# Case Study: A Nanobody Against a Bacterial DNA Polymerase Beta-like Region

The target is a DNA polymerase beta-like region from Bacteria, possibly one domain of a longer protein.

Target sequence: MAEIAASIRNSVDLFLAAVKTSYPLTAAYLYGSYAKGTATPWSDIDLALILRTFLHDPYEDQVSLMRLAARIDDRIEPLPFTEDTFTPNNPLVYEIQRYGIPWHDESLASDKPRKISHV

Starting nanobody, numbered sequentially along the chain: QVKLQESGGGLVQPGESLTLSCAVSVRLFKGPPMGWYRQAPGKQREMVASILLFGDASYLDSVKGRFTVSRDNTKNTVKLQMNSLKPEDTAIYYCNAVRVKAGDEYNYWGQGTQVTVSS

Structure prediction before any mutation:
Amino acid sequence: MAEIAASIRNSVDLFLAAVKTSYPLTAAYLYGSYAKGTATPWSDIDLALILRTFLHDPYEDQVSLMRLAARIDDRIEPLPFTEDTFTPNNPLVYEIQRYGIPWHDESLASDKPRKISHV
Amino acid sequence: QVKLQESGGGLVQPGESLTLSCAVSVRLFKGPPMGWYRQAPGKQREMVASILLFGDASYLDSVKGRFTVSRDNTKNTVKLQMNSLKPEDTAIYYCNAVRVKAGDEYNYWGQGTQVTVSS
């Protein structure tokens, strides 16, 4: 797995947290040059976003995600899918599933641990 | 830069069909969200159909079932099949693509192609 710079990880984490406030995000993958370890300072941060559904029109939702990305880190290039379209018969999806880096943070976990405990 | 070239407009009788085509000269590794808009004289421009890279499409209610949008990602082209044309479909049809980069939002439009359905 390619080593991801802390500044890139921070930008991706901030973006995904913002996406989750408005979109039913179920998974995300880093792909492209940052996933391959071939990125330069001019490289896009390519993110596949797996949504349970689009909230509005798919076109409007993609544009809204692009606007959000540009406010946080303008290198972020979001590409939204639904689970129905994130299938390996698509050549790009095949590459993302095979060579992409699944992005794991606490905000994407489906069963977050309960915080209540006695001390 | 992104350039859009529409083709396929013309004069037809009610009930006939036309196929509009839009070629995008810029290759984007993720493919932009794309759409077809139309504008009749004295009316606001309205989205007729949209399509994402992997076939997620939406339609204006009044054209649903009559119009079909499709996308060929290897040629960066989008087509609009217009069946059962009505006089109210008369308008200039525009291909659209959106790019958001470096804090700027770019809406790319072609010159438009006239569709006239005789009354």

All structures and outcomes here are computed: each change in binding is a prediction, not a measurement.

## 1. Positions 29, 54 and 102

This variant combines valine in place of Phe29 (CDR1), arginine in place of Phe54 (CDR2) and valine in place of Ala102 (CDR3). Phe54 lies against the target's Leu79, Phe81, Asn90 and Leu92; Ala102 only grazes Asp74, and Phe29 has no steady contact.

It seems that this trio, placed in the starting design, is predicted to be strongly unfavorable to binding. None of the new side chains settles into a reliable modelled position. Charged arginine probably suits the greasy surface around Leu79 and Phe81 poorly, though the three effects cannot be separated. The starting design remains the current lead.

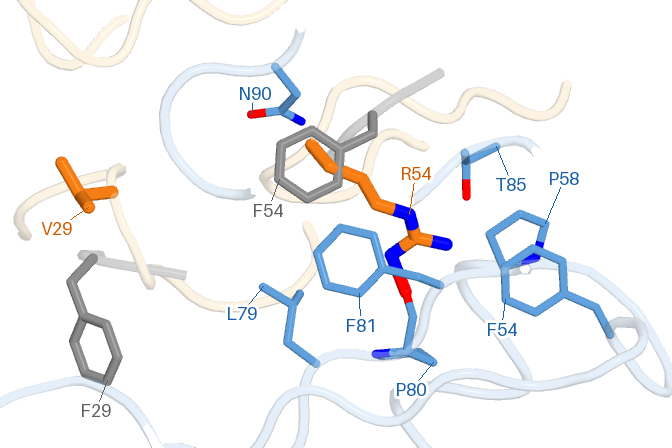
Arginine in place of Phe54 and valine in place of Phe29, old side chains gray and new ones orange, with the target's Leu79, Phe81 and Asn90 among the residues in blue. Throughout, dashed lines are the polar contacts of just the one model drawn; some don't hold up in repeat predictions, and the text doesn't count them.

## 2. Positions 56 and 107

Isoleucine in place of Asp56 (CDR2) is paired with histidine in place of Asn107 (CDR3). Asp56 sits against the target's Phe54, Pro58 and Thr85, while Asn107 is at the margin of Tyr59.

Adding both substitutions should make binding tighter, by prediction. Ile56 keeps all three of its neighbors and His107 stays marginal. A plausible reason is that an uncharged, greasy side chain suits Phe54 and Pro58 better than a carboxylate does, though the pair was not tested apart. Both substitutions are carried forward.

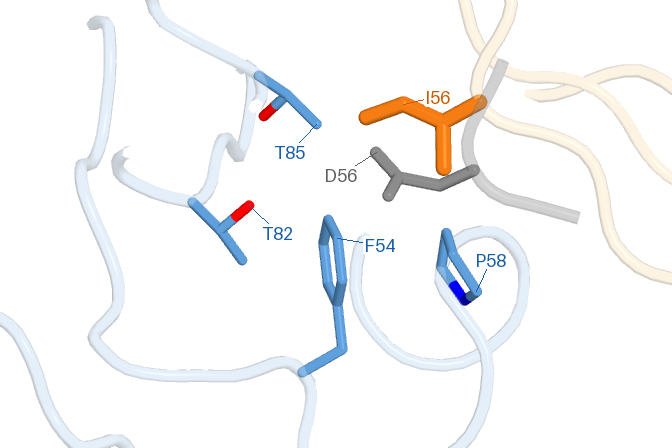
Isoleucine in place of Asp56, near the target's Phe54, Pro58, Thr82 and Thr85.

## 3. Position 29

Isoleucine takes the place of Phe29 in CDR1, whose ring now rests on the target's Asp44.

Probably, this substitution leaves the binder holding the target about as tightly, according to the model. Ile29 has no steady contact with the target. The loss seems to cost little, perhaps because an aromatic ring gains little from a charged, water-loving neighbor. The current lead is unchanged and keeps Phe29.

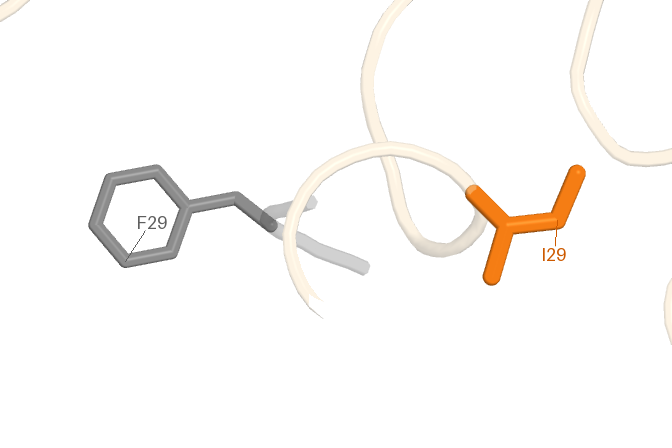
Isoleucine in place of Phe29, with the old binder laid onto the new pose.

## 4. Positions 31 and 101

Methionine replaces Gly31 (CDR1) and glycine replaces Lys101 (CDR3). In the current lead, Gly31 lightly touches the target's Gln62 and Lys101 is close to Asp74 without a firm contact.

Our model estimated that the pair greatly diminished binding. Neither new residue has a dependable position. Glycine removes a positive charge from an acidic neighborhood, which may contribute, but the methionine could be equally responsible. The lead stands.

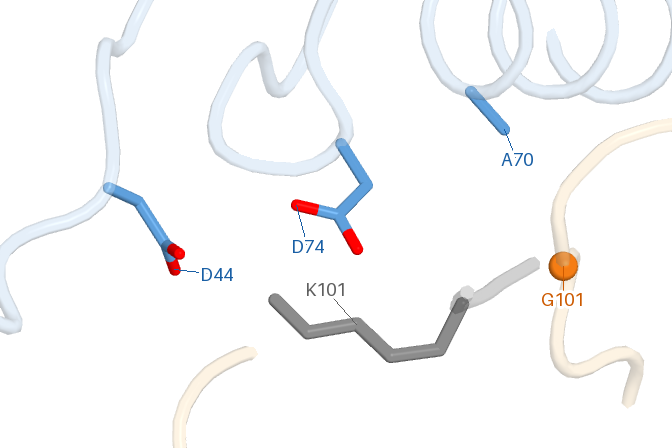
Glycine in place of Lys101, near the target's Asp44, Ala70 and Asp74.

## 5. Position 105

Phenylalanine takes the place of Glu105 in CDR3, where the glutamate forms a salt bridge with the target's Arg67.

For this variant, we'd expect binding to be much weaker than the current lead's. Phe105 cannot be placed with confidence. As this is a lone substitution, the predicted loss belongs to it, and the likely reason is simple: phenylalanine has no negative charge to pair with Arg67. Glu105 is retained.

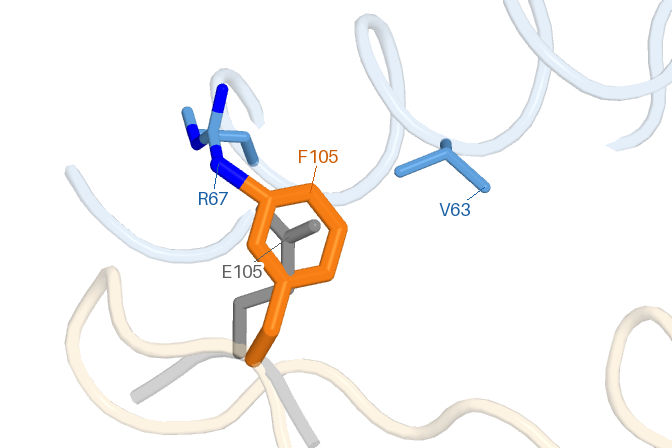
Phenylalanine in place of Glu105, near the target's Val63 and Arg67.

## 6. Positions 31 and 99

Leucine replaces Gly31 (CDR1) and phenylalanine replaces Arg99 (CDR3). Gly31 still makes only light contact with the target's Gln62, and Arg99 does little more at Met66.

If both substitutions were made, binding would probably be badly compromised, the model suggests. Neither side chain finds a trustworthy position. The old contacts are too slight to explain so large a loss, and nothing here shows which substitution matters more. The lead does not change.

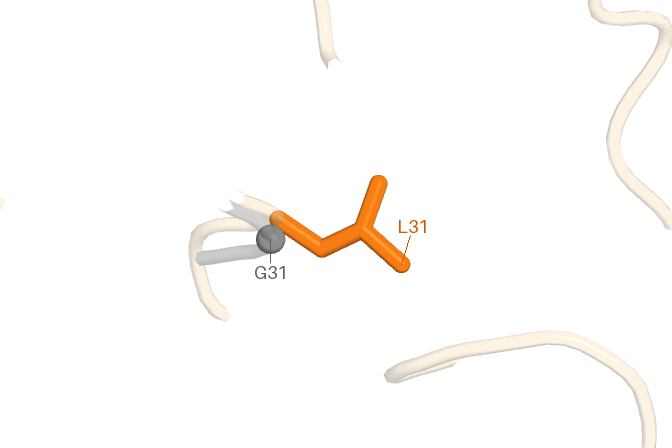
Leucine in place of Gly31 in CDR1.

## 7. Positions 29, 34 and 52

Here serine replaces Phe29, valine replaces Met34 (both CDR1) and alanine replaces Leu52 (CDR2). Phe29 rests on the target's Asp44, Met34 skims Tyr59, and Leu52 presses on Pro58.

It seems that this trio, placed in the current lead, is predicted to be highly unfavorable to binding. No new side chain has a reliable position. Alanine is much smaller than leucine and probably fills the space by Pro58 poorly, but the blame cannot be assigned within the group. All three original residues stay.

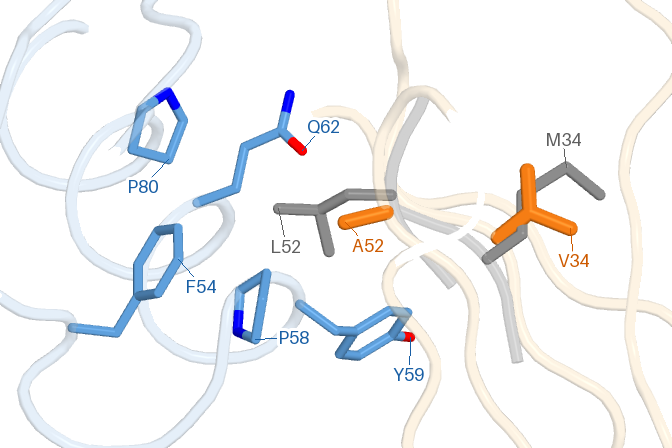
Alanine in place of Leu52 and valine in place of Met34, near the target's Phe54, Pro58, Tyr59, Gln62 and Pro80.

## 8. Positions 31 and 53

Tyrosine replaces both Gly31 (CDR1) and Leu53 (CDR2). Gly31 brushes the target's Gln62; Leu53 lies on Leu79 and Leu92.

Adding the two tyrosines should make binding tighter, by prediction. The binder's Tyr31 now covers the target's own Tyr31, Leu79 and Leu92, and its backbone hydrogen-bonds to Gln62. Tyr53 has no steady contact. The large aromatic surface at position 31 plausibly helps, although the two were not separated. Both tyrosines join the lead.

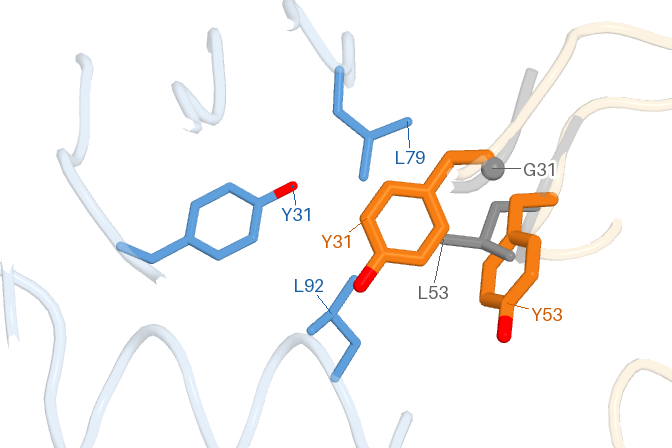
Tyrosine in place of Gly31 and of Leu53, near the target's Tyr31, Leu79 and Leu92.

## 9. Positions 50, 54 and 105

Phenylalanine replaces Ser50, leucine replaces Phe54 (both CDR2) and aspartate replaces Glu105 (CDR3). Ser50 hydrogen-bonds to the target's Asp57 and touches Tyr59; Phe54 covers Leu79, Phe81, Asn90 and Leu92; Glu105 pairs with Arg67.

Probably, this trio leaves the binder holding the target far less tightly, in the model's estimate. None of the replacements is confidently placed. Phenylalanine cannot offer the side-chain hydrogen bond that serine gives Asp57, one possible cause among three. The lead is kept.

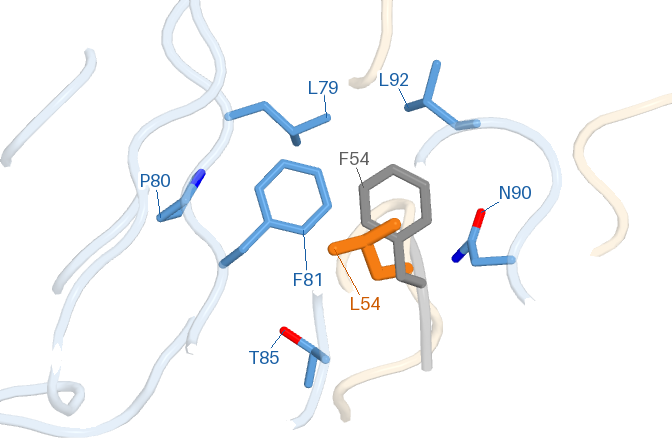
Leucine in place of Phe54, with the target's Leu79, Phe81, Asn90 and Leu92 among the residues drawn.

## 10. Positions 52, 96 and 103

Asparagine replaces Leu52 (CDR2), while aspartate replaces Asn96 and proline replaces Gly103 (both CDR3). Leu52 packs against the target's Phe54 and Pro58, Asn96 hydrogen-bonds to Tyr59, and Gly103 skirts Ala70.

Our model estimated that this combination severely diminished binding. Asn52 keeps Pro58 but loses Phe54; Asp96 still bonds to Tyr59; Pro103 has no steady contact. Elsewhere, Ser50 loses its bond to Asp57. Polar asparagine is probably a poorer partner for Phe54 than leucine, but the shares remain unknown. The lead is unchanged.

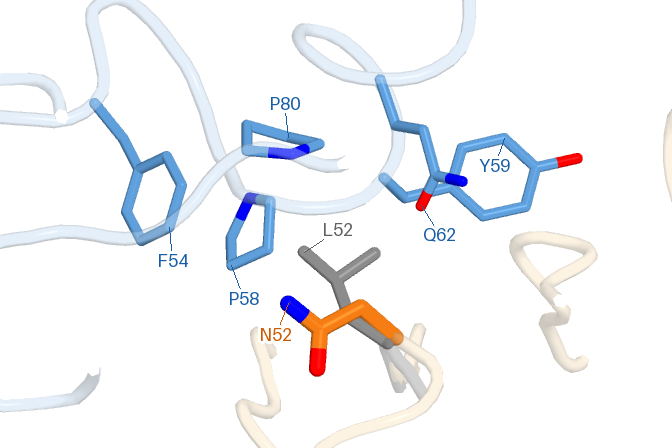
Asparagine in place of Leu52, near the target's Phe54, Pro58, Tyr59, Gln62 and Pro80.

## 11. Position 54

Aspartate takes the place of Phe54 in CDR2, whose ring spans the target's Leu79, Phe81, Asn90 and Leu92.

For this variant, we'd expect binding to be stronger than the current lead's. Asp54 gives up much of that greasy contact, but touches Phe81 and Thr85 and hydrogen-bonds to Thr85. That new polar partnership may help; the contacts alone do not show why it should outweigh what is lost. Asp54 is carried forward.

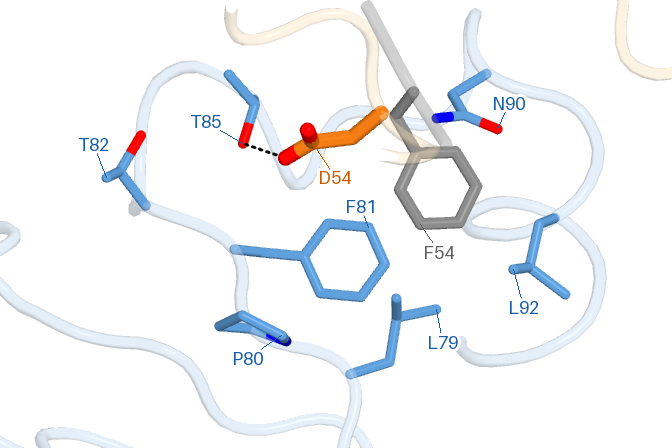
Aspartate in place of Phe54, with the target's Leu79, Phe81, Thr85 and Asn90 among the residues drawn.

## 12. Position 32

Serine takes the place of Pro32 in CDR1, a residue at the fringe of the target's Gln62.

If this substitution were made, binding would probably be improved, the model suggests. Ser32 itself remains at the fringe. Around it, the binder's Arg27 gains salt bridges with Asp44 and Glu77, and Tyr31 hydrogen-bonds to Asp44, while Lys30 loses its salt bridge with Asp46. Serine lacks proline's rigid ring, which may let the loop resettle. Ser32 enters the lead.

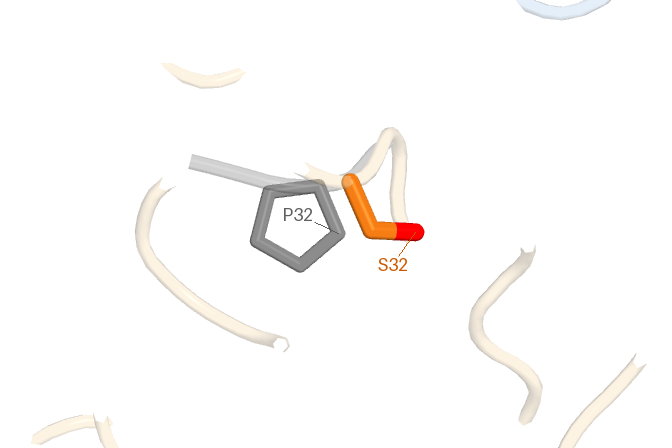
Serine in place of Pro32 in CDR1.

## 13. Positions 31, 34 and 104

Histidine replaces Tyr31, isoleucine replaces Met34 (both CDR1) and glycine replaces Asp104 (CDR3). Tyr31 now packs among the target's Asp44, Asp46 and Glu77, hydrogen-bonding to both aspartates. Met34 grazes Tyr59, and Asp104 has no steady contact.

It seems that this trio, placed in the current lead, is predicted to be favorable to binding. His31 stays against Asp44 and Glu77 and bonds to Asp46; the other two positions scarcely change. Histidine can carry a positive charge, which would suit these acids, though its share is not isolated. All three are carried forward.

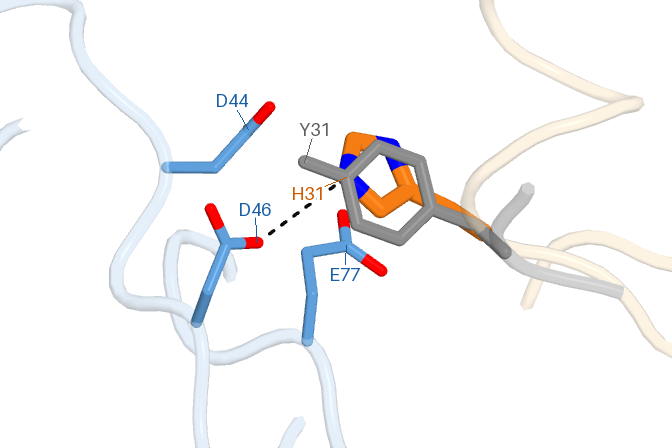
Histidine in place of the binder's Tyr31, near the target's Asp44, Asp46 and Glu77.

## 14. Positions 52 and 96

Phenylalanine replaces Leu52 (CDR2) and methionine replaces Asn96 (CDR3). Leu52 packs on the target's Pro58, Gln62 and Pro80; Asn96 hydrogen-bonds to Tyr59.

Adding this pair should make binding much weaker, by prediction. Phe52 keeps its neighbors and even adds Leu79, whereas Met96 merely grazes Tyr59. Methionine's side chain cannot replace asparagine's amide in that hydrogen bond, a likely part of the loss, but the bulkier Phe52 may matter too. The lead holds.

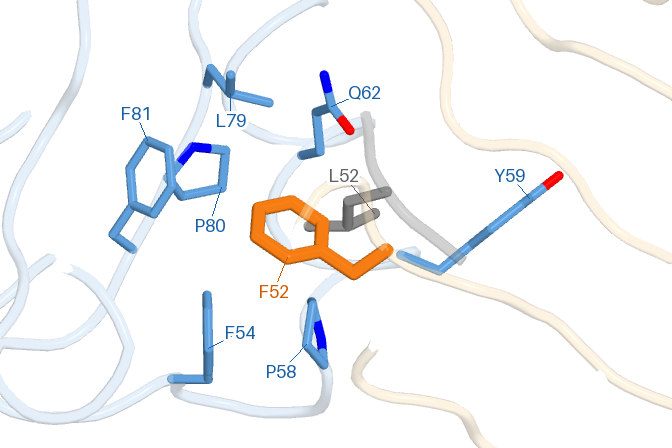
Phenylalanine in place of Leu52, with the target's Pro58, Gln62, Leu79 and Pro80 among the residues drawn.

## 15. Positions 52, 53 and 54

Three neighbors in CDR2 change: glutamate for Leu52, valine for Tyr53 and phenylalanine for Asp54. Leu52 packs on the target's Pro58, Gln62 and Pro80; Tyr53 on Leu79 and Leu92; Asp54 on Leu79 and Phe81, with a backbone hydrogen bond to Asn90.

Probably, this trio leaves the binder holding the target far less tightly, in the model's estimate. Glu52 retains only Pro58 and Val53 only Leu79, while Phe54 regains broad contact. A charged side chain is a likely misfit between prolines, but no single change can be blamed. The lead is unchanged.

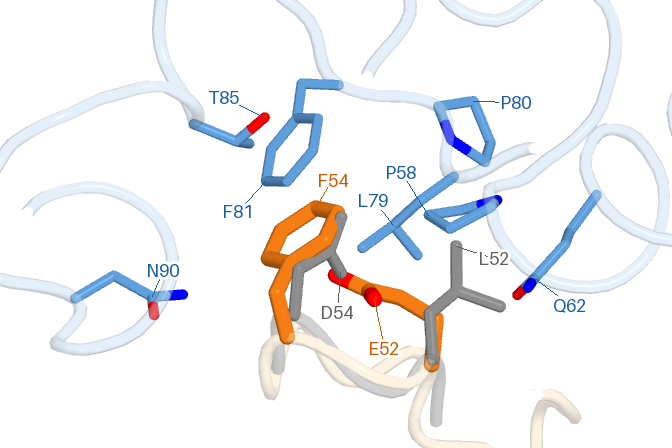
Phenylalanine in place of Asp54 and glutamate in place of Leu52, with the target's Pro58, Leu79, Phe81 and Asn90 among the residues drawn.

## 16. Positions 33 and 105

Isoleucine replaces Pro33 (CDR1) and glutamine replaces Glu105 (CDR3). Pro33 packs on the target's Tyr59 and Gln62; Glu105 forms its salt bridge with Arg67.

Our model estimated that the pair greatly diminished binding. Ile33 keeps both contacts and adds Met66. Gln105 still hydrogen-bonds to Arg67, but, being neutral, forms no salt bridge. That lost charge is a plausible cause, though Ile33 is not cleared. Both original residues remain.

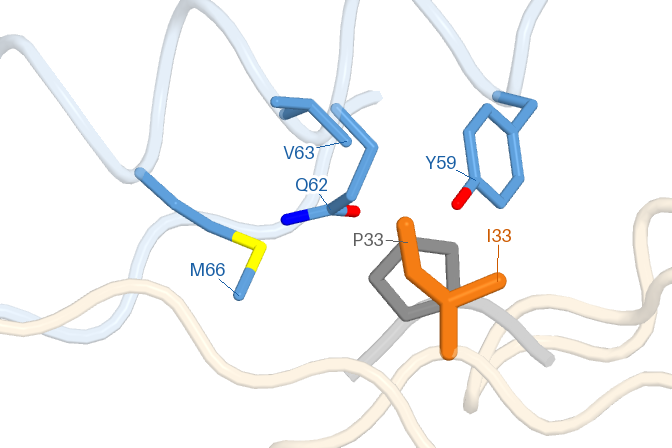
Isoleucine in place of Pro33, near the target's Tyr59, Gln62, Val63 and Met66.

## 17. Position 100

Leucine takes the place of Val100 in CDR3, which packs on the target's Met66 and Arg67.

For this variant, we'd expect binding to be weaker than the current lead's. Leu100 touches the same two residues, and the only contact lost is a distant one, between Ile56 and Phe81. The contacts hardly explain the result; the extra bulk may simply fit less well. Val100 stays.

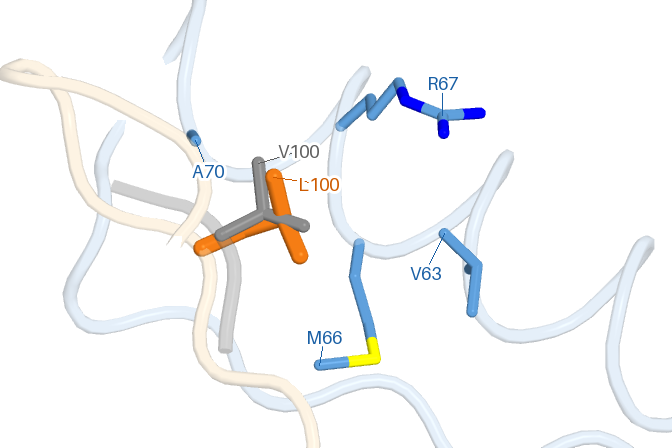
Leucine in place of Val100, near the target's Val63, Met66, Arg67 and Ala70.

## The final design

The best design overall is the lead from the thirteenth variant. It carries His31, Ser32, Ile34, Tyr53, Asp54, Ile56, Gly104 and His107, and is predicted to bind far more strongly than the starting nanobody.

Final sequence: QVKLQESGGGLVQPGESLTLSCAVSVRLFKHSPIGWYRQAPGKQREMVASILYDGIASYLDSVKGRFTVSRDNTKNTVKLQMNSLKPEDTAIYYCNAVRVKAGGEYHYWGQGTQVTVSS

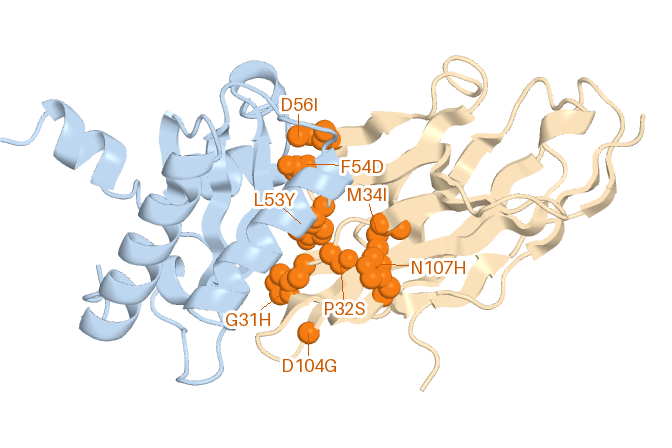
The whole final complex, target pale blue and binder pale orange, with the side chains that differ from the start as orange spheres.

## What this target wants from a binder

The predictions favor three kinds of match. The clearest is a negative charge at position 105 for the target's Arg67: phenylalanine alone was costly there, and aspartate and glutamine both appeared in losing combinations. Keeping glutamate is the safest choice.

The second is a compact, greasy CDR2 surface. Leu52 serves the region around Pro58, Gln62 and Pro80; alanine, asparagine, phenylalanine and glutamate all featured in losing groups. Ile56 suits Phe54, Pro58 and Thr85. Position 54 is the exception, where aspartate alone improved on phenylalanine. In CDR3, Val100 is preferred to leucine, and Asn96 is worth keeping for its hydrogen bond to Tyr59, though its replacements were never tested alone.

The third is polar or positively charged chemistry in CDR1, facing the target's Asp44, Asp46 and Glu77. Tyrosine and then histidine at position 31 came with gains, methionine and leucine with losses, always in company. Serine at position 32 helped by itself, whereas Phe29 can become isoleucine at little predicted cost.

What to avoid, then, is losing the charge at 105, disturbing Leu52, or enlarging Val100. Contact counts alone are a poor guide: several variants kept or gained contacts and were still predicted to bind worse.